The target is Activator of Hsp90 ATPase homologue 1/2-like C-terminal domain-containing protein.

Target sequence: MTKLIVEDRIDRPVSEVFQAIVTPEGLSSFFTAEASAAMAPGKTVTWRFGHVDATFEVEIGEIETDRLISWTWHGRRVAIGLADVEGATRLTITEQPMAAGTEGAAEAVGQTQGWTYFVCALRAYLLHGMRHFGLSDAIRATVVA

Starting minibinder: MRPKLDYSKLTDEQVEAIIRVLQEYMTDYNYAKLIGDKKEADELESFMVDEFHKIVPNYSKEELKEIFFN

A model of the two together, with the target as the first chain:
């Protein structure tokens, strides 16, 4: 089964991209409405998404400073890999494959769209200081799936 | 109500092709929309609609615009 993969290049250092994702201050500037704590290995954190009026617990997996961020939600593992490329960041988001069949196909398309919005929002925050632009149905699918 | 794809009528190959188009171009489209680059956003939307239509020709381009773009 094919993993869901979305990639981007962000002209900011890996340390800055890493901190934007793992800290409540960073993550709540482009993705969540609130995050209860910084991501740490084995910790469960609470994310609230005001756009879809949802709150849920997220189980943080492996964290490697400036290189790897992972968590489990919706029964699927998400991993964000970061690599330094000449002072910029290559970001790779993967999500554990959806189930086969019609419902899994719809989820795979929706999650892929959602990750394109996640990366867009992260890039806009880091490069332009833009905070919390509107979420689309695709980002909603990524969150609520 | 917006139209949706009927995934029960799509092959795995068609679904994978749709996902590849999204992976390749949708972030750039979203970014162009965000920063107000209307020309780039319109060009990317038109290109992606054409690619989706090749994959799922039973859907009109108008339907595909409504399915994938706001």
């Amino acid at each position: 089964m094919t993993k869901l993969i979305v990639e981007d290049r962000i002209d900011r250092p890996v340390s800055e991209v890493f901190q934007a994702i793992v800290t409540p201050e960073g993550l709540s500037s482009f993705f969540t409405a609130e995050a209860s704590a910084a991501m740490a290995p084995g910790k469960t954190v609470t994310w609230r998404f005001g756009h879809v009026d949802a709150t849920f617990e997220v189980e943080i997996g492996e964290i490697e400073t400036d290189r790897l961020i992972s968590w489990t939600w919706h029964g699927r593992r998400v991993a964000i890999g970061l690599a330094d490329v000449e002072g910029a960041t290559r970001l790779t988001i993967t999500e554990q494959p959806m189930a086969a069949g019609t419902e899994g196909a719809a989820e795979a398309v929706g999650q892929t769209q959602g990750w394109t919005y996640f990366v867009c929002a992260l890039r806009a925050y880091l490069l332009h200081g833009m905070r919390h632009f509107g979420l689309s149905d695709a980002i909603r699918a990524t969150v609520v799936a | 109500m917006r139209p949706k794809l009927d995934y029960s009528k799509l092959t795995d190959e068609q679904v994978e092709a749709i996902i590849r188009v999204l992976q390749e171009y949708m972030t750039d489209y979203n970014y162009a929309k965000l920063i107000g680059d209307k020309k780039e956003a319109d060009e990317l939307e038109s290109f992606m609609v054409d690619e989706f239509h090749k994959i799922v020709p039973n859907y009109s381009k108008e339907e595909l615009k409504e399915i994938f773009f706001n």

All structures and binding effects here are model predictions, and experiments might show something different.

## Design 1

What does Ile18Trp + Met26Asn + Ile35Gln do in the binder's first helix?

It ranks worse than the starting sequence, which remains the parent sequence. Trp18 keeps isoleucine's contact with target Val109, and Asn26 adds a hydrogen bond to target Thr116. However, binder Tyr31 and Leu34 lose packing against target His128 and Cys120 respectively, which may outweigh that bond.

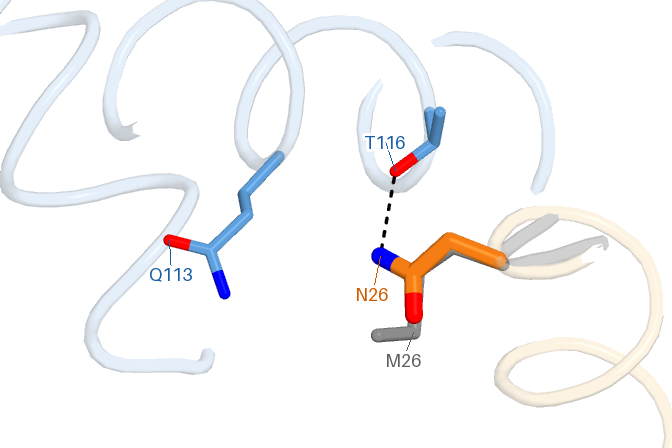
Met26Asn near target Gln113 and Thr116, with the old side chain gray, the new one orange and target residues blue. These views use one predicted model apiece and draw its polar contacts as dashes; the text counts only contacts that most of the models share.

## Design 2

How does Gln23Asp + Met26His + Asn30Ile fare in the same helix?

The predicted effect is negative. Asp23 shifts a hydrogen bond from the backbone of target Ile5 to that of Glu7. Ile30 gives up asparagine's bond to target Thr116, while His26 makes one. Binder Leu34 again loses target Cys120, but no mutation can be singled out.

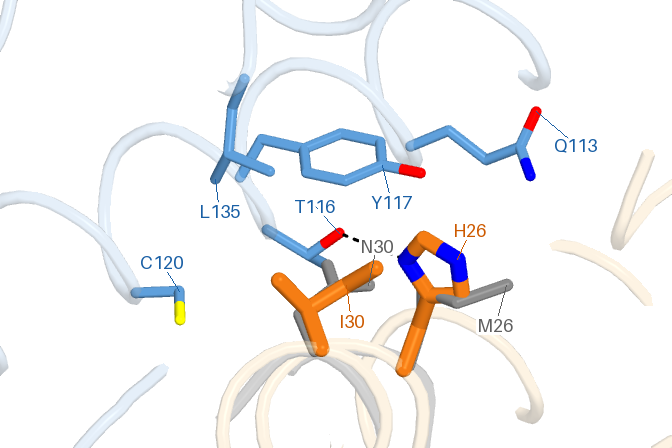
Asn30Ile and Met26His with target Thr116, Tyr117 and Cys120.

## Design 3

What follows from Tyr7Leu + Phe68Asp, near opposite ends of the binder?

This design scores far below the parent sequence. In the opening loop, Tyr7 covers target Thr102, Ala105, Ala106 and Val109, whereas the smaller leucine reaches only the latter two. The backbone hydrogen bond to target Gln113 passes from binder residue 68 to Phe69. Losing either aromatic ring could be responsible.

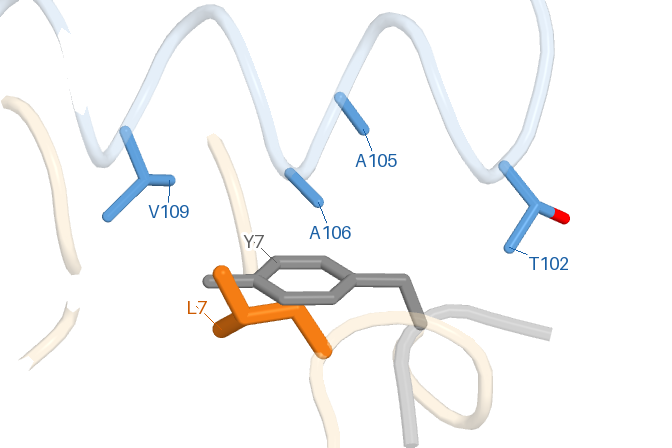
Tyr7Leu with target Thr102, Ala105, Ala106 and Val109.

## Design 4

Does Leu22Ala + Asn30His, in the first helix, change the prediction?

It comes out far behind, with no reliable placement on the target. Alanine is probably too short to replace Leu22 against target Thr112 and Gln113, and histidine may fit poorly where Asn30 bonds to target Thr116.

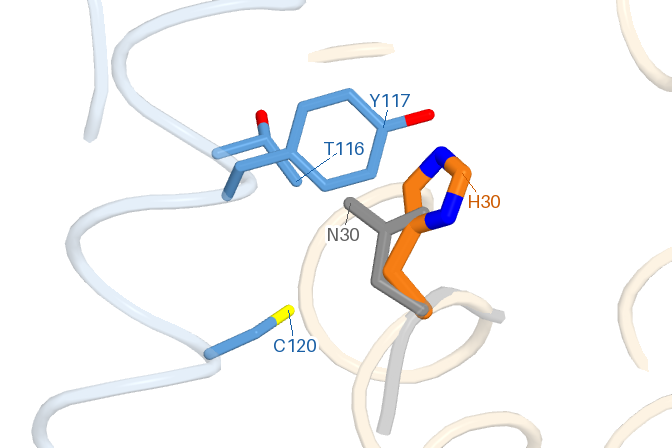
Asn30His with target Thr116, Tyr117 and Cys120.

## Design 5

What about Leu22Arg + Asp28Asn + Asn70Asp?

The combination is predicted to destabilize the complex greatly, and its geometry is uncertain. Arginine puts a long, charged chain at a packing position, while neutral Asn28 cannot keep the salt bridge to target Arg123. The binder's terminal Asn70 has no consistent contact to lose.

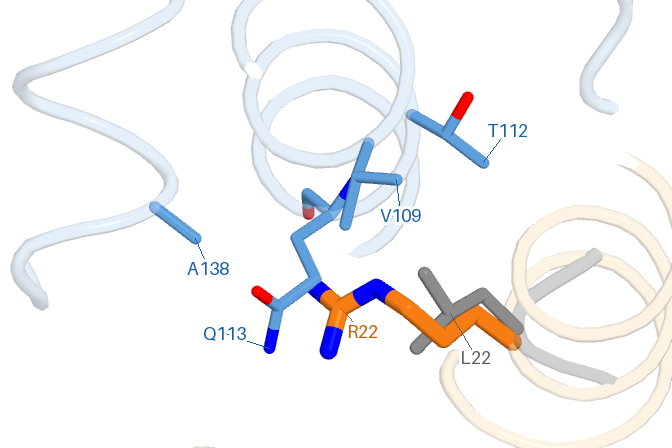
Leu22Arg, laid onto the parent's pose, near target Thr112 and Gln113.

## Design 6

Where does Tyr7Met + Val15Ile rank?

It ranks far worse. Met7 touches the same target residues as tyrosine, and Ile15, early in the first helix, still meets target Ala105. The contacts do not explain the drop.

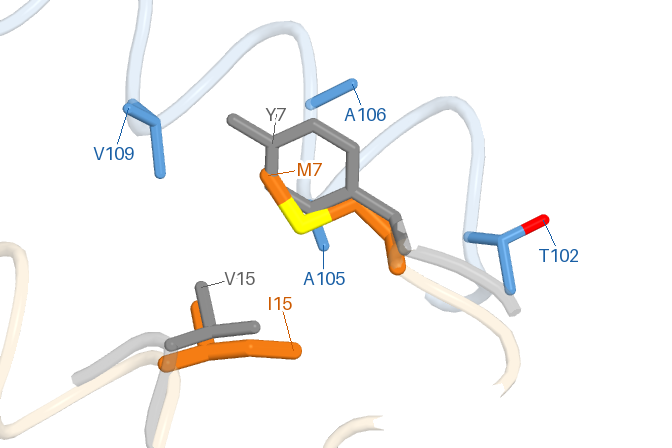
Tyr7Met and Val15Ile with target Thr102, Ala105 and Val109.

## Design 7

What does Gln23Ala do alone?

It scores above the parent sequence and is carried forward. Glutamine lies against target Ile5 and bonds to its backbone; alanine only grazes target Ile5, Val6 and Thr112. Binder Leu22 also loses target Thr112, and binder Asp28 nears the like-charged target Asp8, so the contacts offer no clear reason. Alanine's compactness and preference for helices may help.

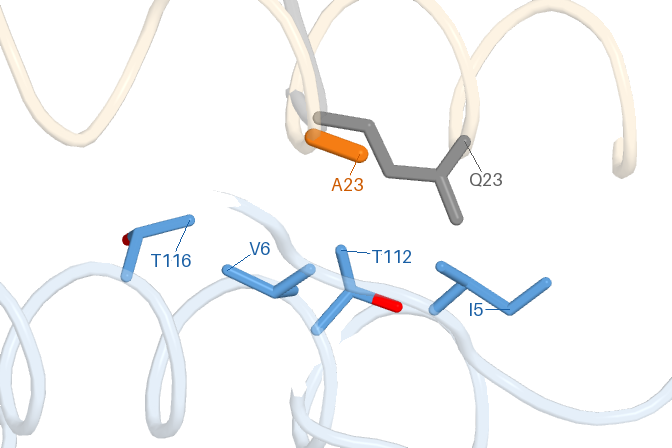
Gln23Ala with target Ile5, Val6 and Thr112.

## Design 8

How does Ile19Lys + Ile35Thr + Glu45Arg compare?

It comes out ahead in the prediction and becomes the parent sequence. Ile19 sits among target Leu4, Ala108, Val109 and Thr112. Lysine keeps the Leu4 contact and hydrogen-bonds to target Thr2, including its backbone. A carbon chain with a polar tip plausibly suits this border between a hydrophobic patch and a loop. Neither Thr35 nor Arg45, in the binder's second helix, makes a lasting target contact, though either could contribute.

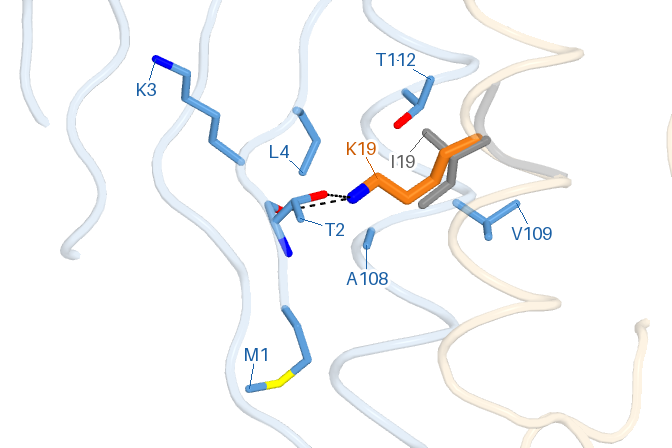
Ile19Lys with target Thr2, Leu4 and Val109.

## Design 9

What is the effect of Lys19Met + Asn30Leu + Asp42Asn?

The ranking is essentially unchanged, and the parent sequence stays. Met19 trades the hydrogen bonds to target Thr2 for nonpolar contact, and Leu30 does likewise at target Thr116. Binder residue 42 stays off the interface. Gains and losses may cancel.

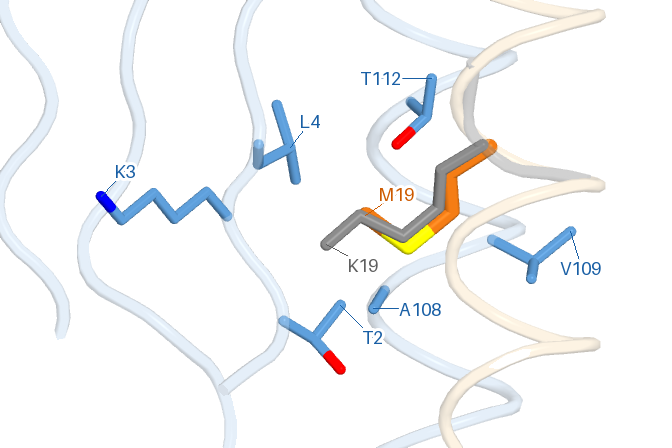
Lys19Met with target Thr2, Leu4 and Ala108.

## Design 10

What happens with Asn30Leu + Thr35Leu?

The pair is predicted to stabilize the complex and joins the parent sequence. Leu30 rests against target Thr116, Tyr117 and Cys120 without asparagine's hydrogen bond. Leu35 reaches target His128 and Met130, where threonine has no hold, and binder Tyr31 regains its packing with that histidine. Better hydrophobic coverage is a likely reason, though neither mutation is tested alone.

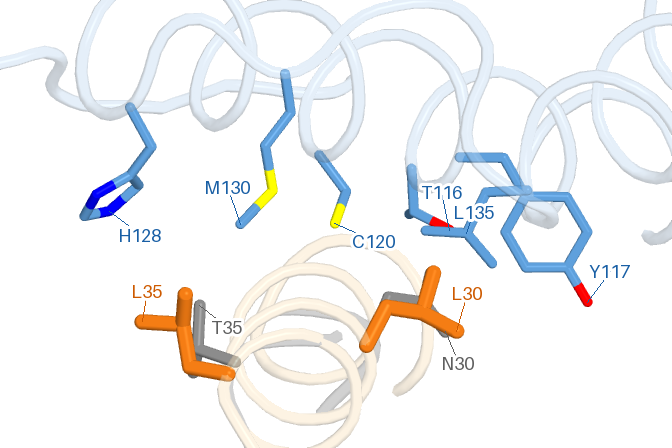
Asn30Leu and Thr35Leu with target Tyr117, Cys120, His128 and Met130.

## Design 11

How does Lys19Ile + Ala23Gly score?

It scores below the parent sequence. Isoleucine restores the earlier hydrophobic contacts but cannot hydrogen-bond to target Thr2. Glycine removes the methyl group now resting on target Val6 and may also loosen the binder's helix.

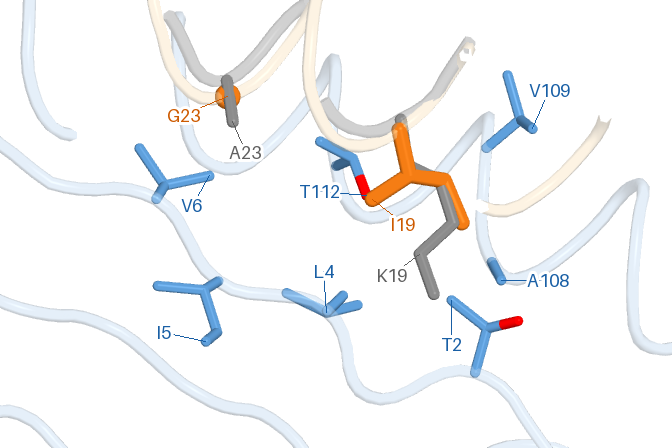
Lys19Ile and Ala23Gly with target Thr2, Leu4 and Val6.

## Design 12

What does Ser8Leu do in the opening loop?

The predicted effect is strongly negative, and no dependable bound arrangement emerges. Serine only brushes target Thr102, so its contacts explain little; the loop may need a small or polar residue here to hold its shape.

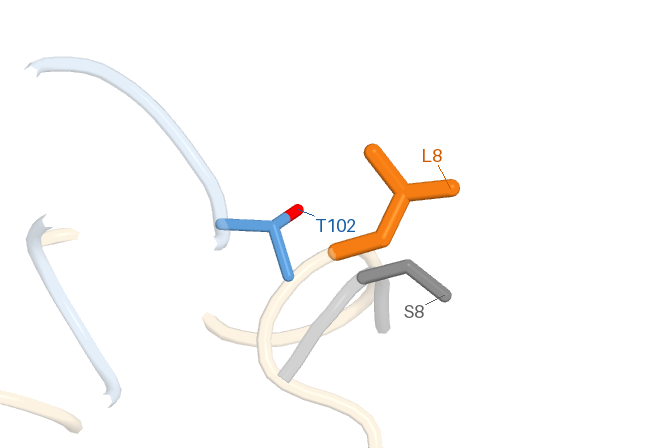
Ser8Leu beside target Thr102.

## Design 13

How does Tyr7Trp + Ala23Tyr + Thr27Asp turn out?

It ranks far worse, and the binder docks differently. Trp7 leaves tyrosine's helical patch for target Asp84, Val85 and Glu86. Tyr23 loses target Val6, and Asp27 exchanges target Val119 and Cys120 for contacts including a salt bridge to target Arg90. The original site may not accommodate the added bulk and charge.

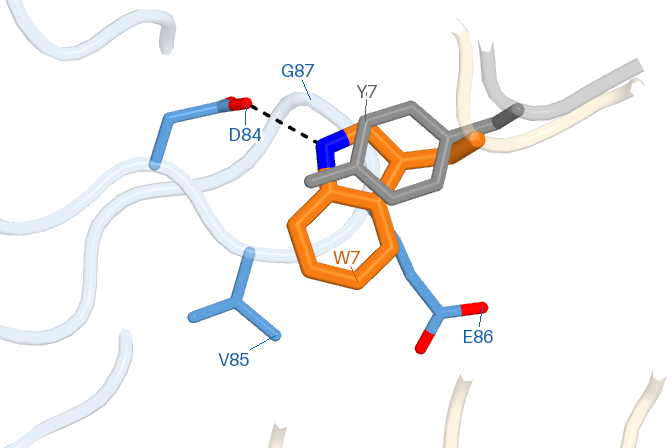
Tyr7Trp near target Asp84, Val85 and Glu86, with the old binder laid onto the new pose.

## Design 14

And Lys19Met + Thr27Ile + Glu51Lys?

This design comes out behind in the prediction. Met19 again forfeits the hydrogen bonds to target Thr2, a plausible cost. Ile27 keeps target Val119 but swaps Cys120 for Asp8 and Thr116, while binder residue 51 stays clear of the target.

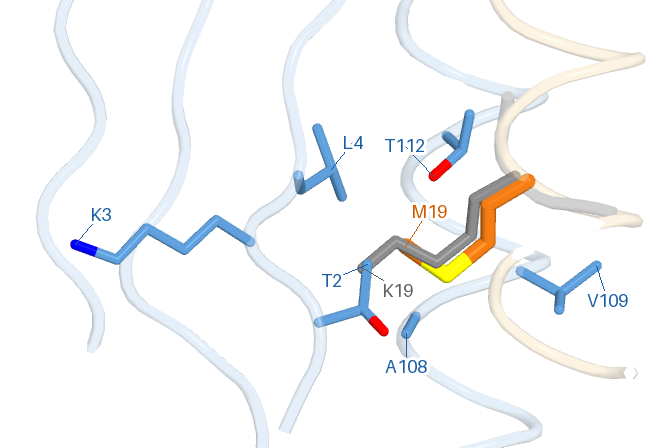
Lys19Met with target Thr2, Leu4 and Val109.

## Design 15

What comes of Val15Tyr + Glu16Lys + Leu22Gln?

It scores far below the parent sequence and cannot be placed with confidence. In the parent, Val15 meets target Met1 and Ala105, Glu16 bonds to target Thr2, and Leu22 leans on target Gln113. Extra bulk, reversed charge and added polarity could each disturb this stretch.

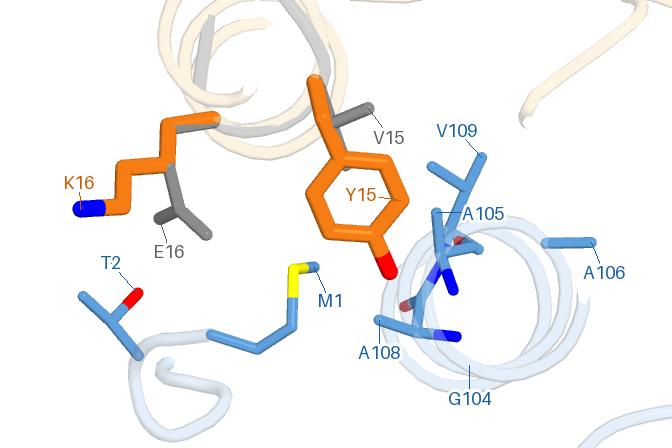
Val15Tyr and Glu16Lys, laid onto the parent's pose, near target Met1, Thr2 and Ala105.

## Design 16

Where does Glu16Gln + Ala23Lys + Met26Gln land?

It lands far behind, in a different binding orientation. Gln16 loses target Thr2, while Lys23 and Gln26 leave target Val6, Gln113 and Thr116 for faint contacts around target Arg90. Long polar side chains may suit the original packing face poorly.

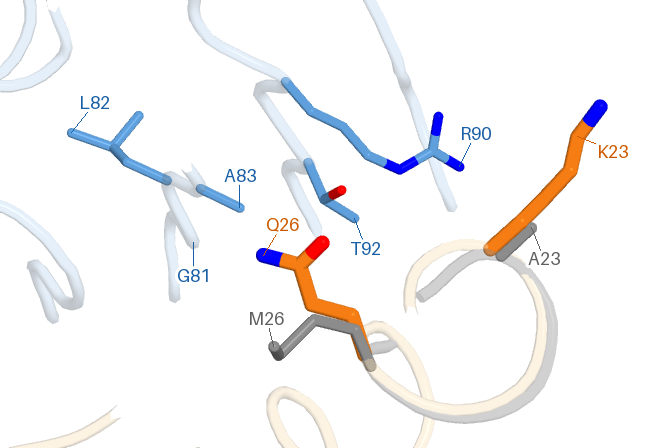
Met26Gln and Ala23Lys near target Arg90 and Thr92, with the old binder laid onto the new pose.

## Design 17

What does Glu16Tyr do by itself?

It is predicted to destabilize the complex sharply. Tyrosine loses glutamate's hydrogen bond and packing with target Thr2, and binder Lys19 loses its bond to that residue's backbone. This suggests that Glu16 and Lys19, a helical turn apart, hold the target's N-terminal loop together.

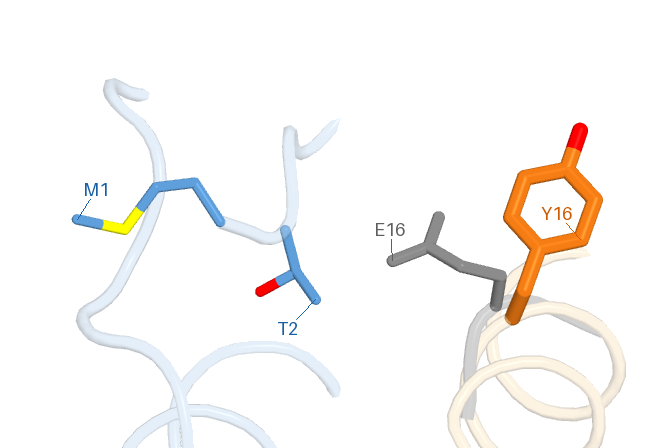
Glu16Tyr with target Met1 and Thr2.

## Design 18

How does Val15His + Ala23Gln perform?

It ranks far worse, leaving the binder's position unresolved. Histidine may crowd valine's site by target Met1 and Ala105. Glutamine, replacing alanine beside target Val6, undoes an earlier gain.

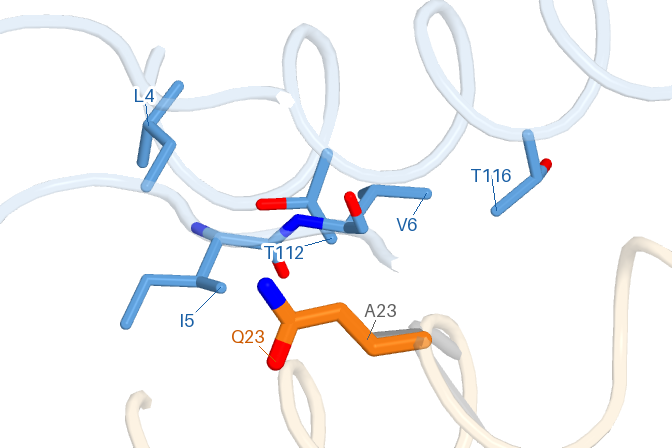
Ala23Gln, laid onto the parent's pose, near target Ile5 and Val6.

## Design 19

What is predicted for Tyr7Thr + Tyr31Arg?

The effect is strongly negative, with no trustworthy model of the complex. Threonine is probably too small to span target Thr102 to Val109. Arginine removes the ring lying against target Cys120, Arg123, Ala124 and His128, and its charge may repel that Arg123.

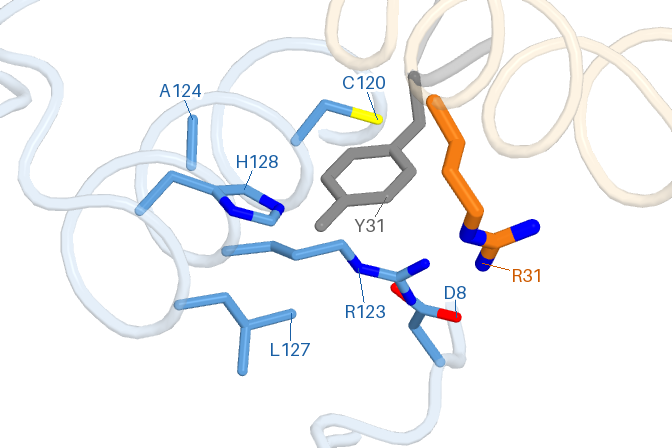
Tyr31Arg with target Cys120, Arg123 and His128.

## Which sequence ranks best overall?

Design 10 does, scoring far above the start with Ile19Lys + Gln23Ala + Asn30Leu + Ile35Leu + Glu45Arg.

Final sequence: MRPKLDYSKLTDEQVEAIKRVLAEYMTDYLYAKLLGDKKEADELRSFMVDEFHKIVPNYSKEELKEIFFN

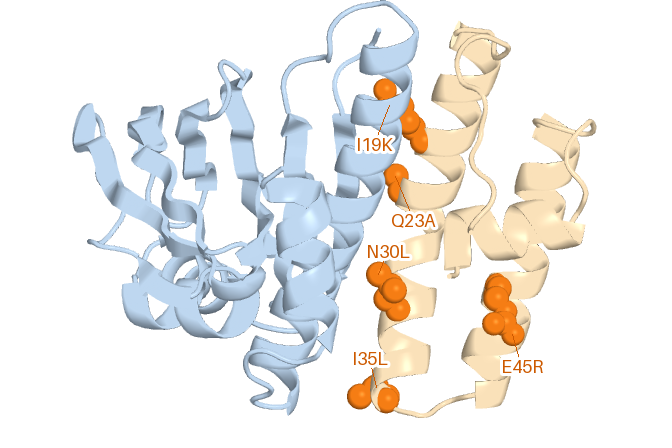
The final complex, with the target pale blue, the binder pale orange and side chains that differ from the start as orange spheres.

## What does this target want from a binder?

The predictions favor a helix with a mostly hydrophobic face along the target's helical surface. Binder Tyr7, from the adjoining loop, joins Val15 and Ile18 around target Ala105 and Val109. Binder Leu22, Met26, Thr27 and Leu30 cover target Gln113 to Cys120, with a small Ala23 beside target Val6. Farther along, the binder's aromatic Tyr31 and aliphatic Leu34 and Leu35 meet the region around target His128 and Met130.

Polar groups flank this face: binder Glu16 and Lys19 hydrogen-bond to target Thr2, binder Asp28 pairs with target Arg123, and the backbone of binder Phe68 bonds to target Gln113.

Single mutations argue against leucine at binder position 8, tyrosine at 16 and glutamine at 23. Combined mutations argue, less specifically, against replacing Tyr7, Leu22 or Tyr31, enlarging Val15 or Ala23, or making Met26 polar. An extra hydrogen bond does not by itself ensure better predicted binding.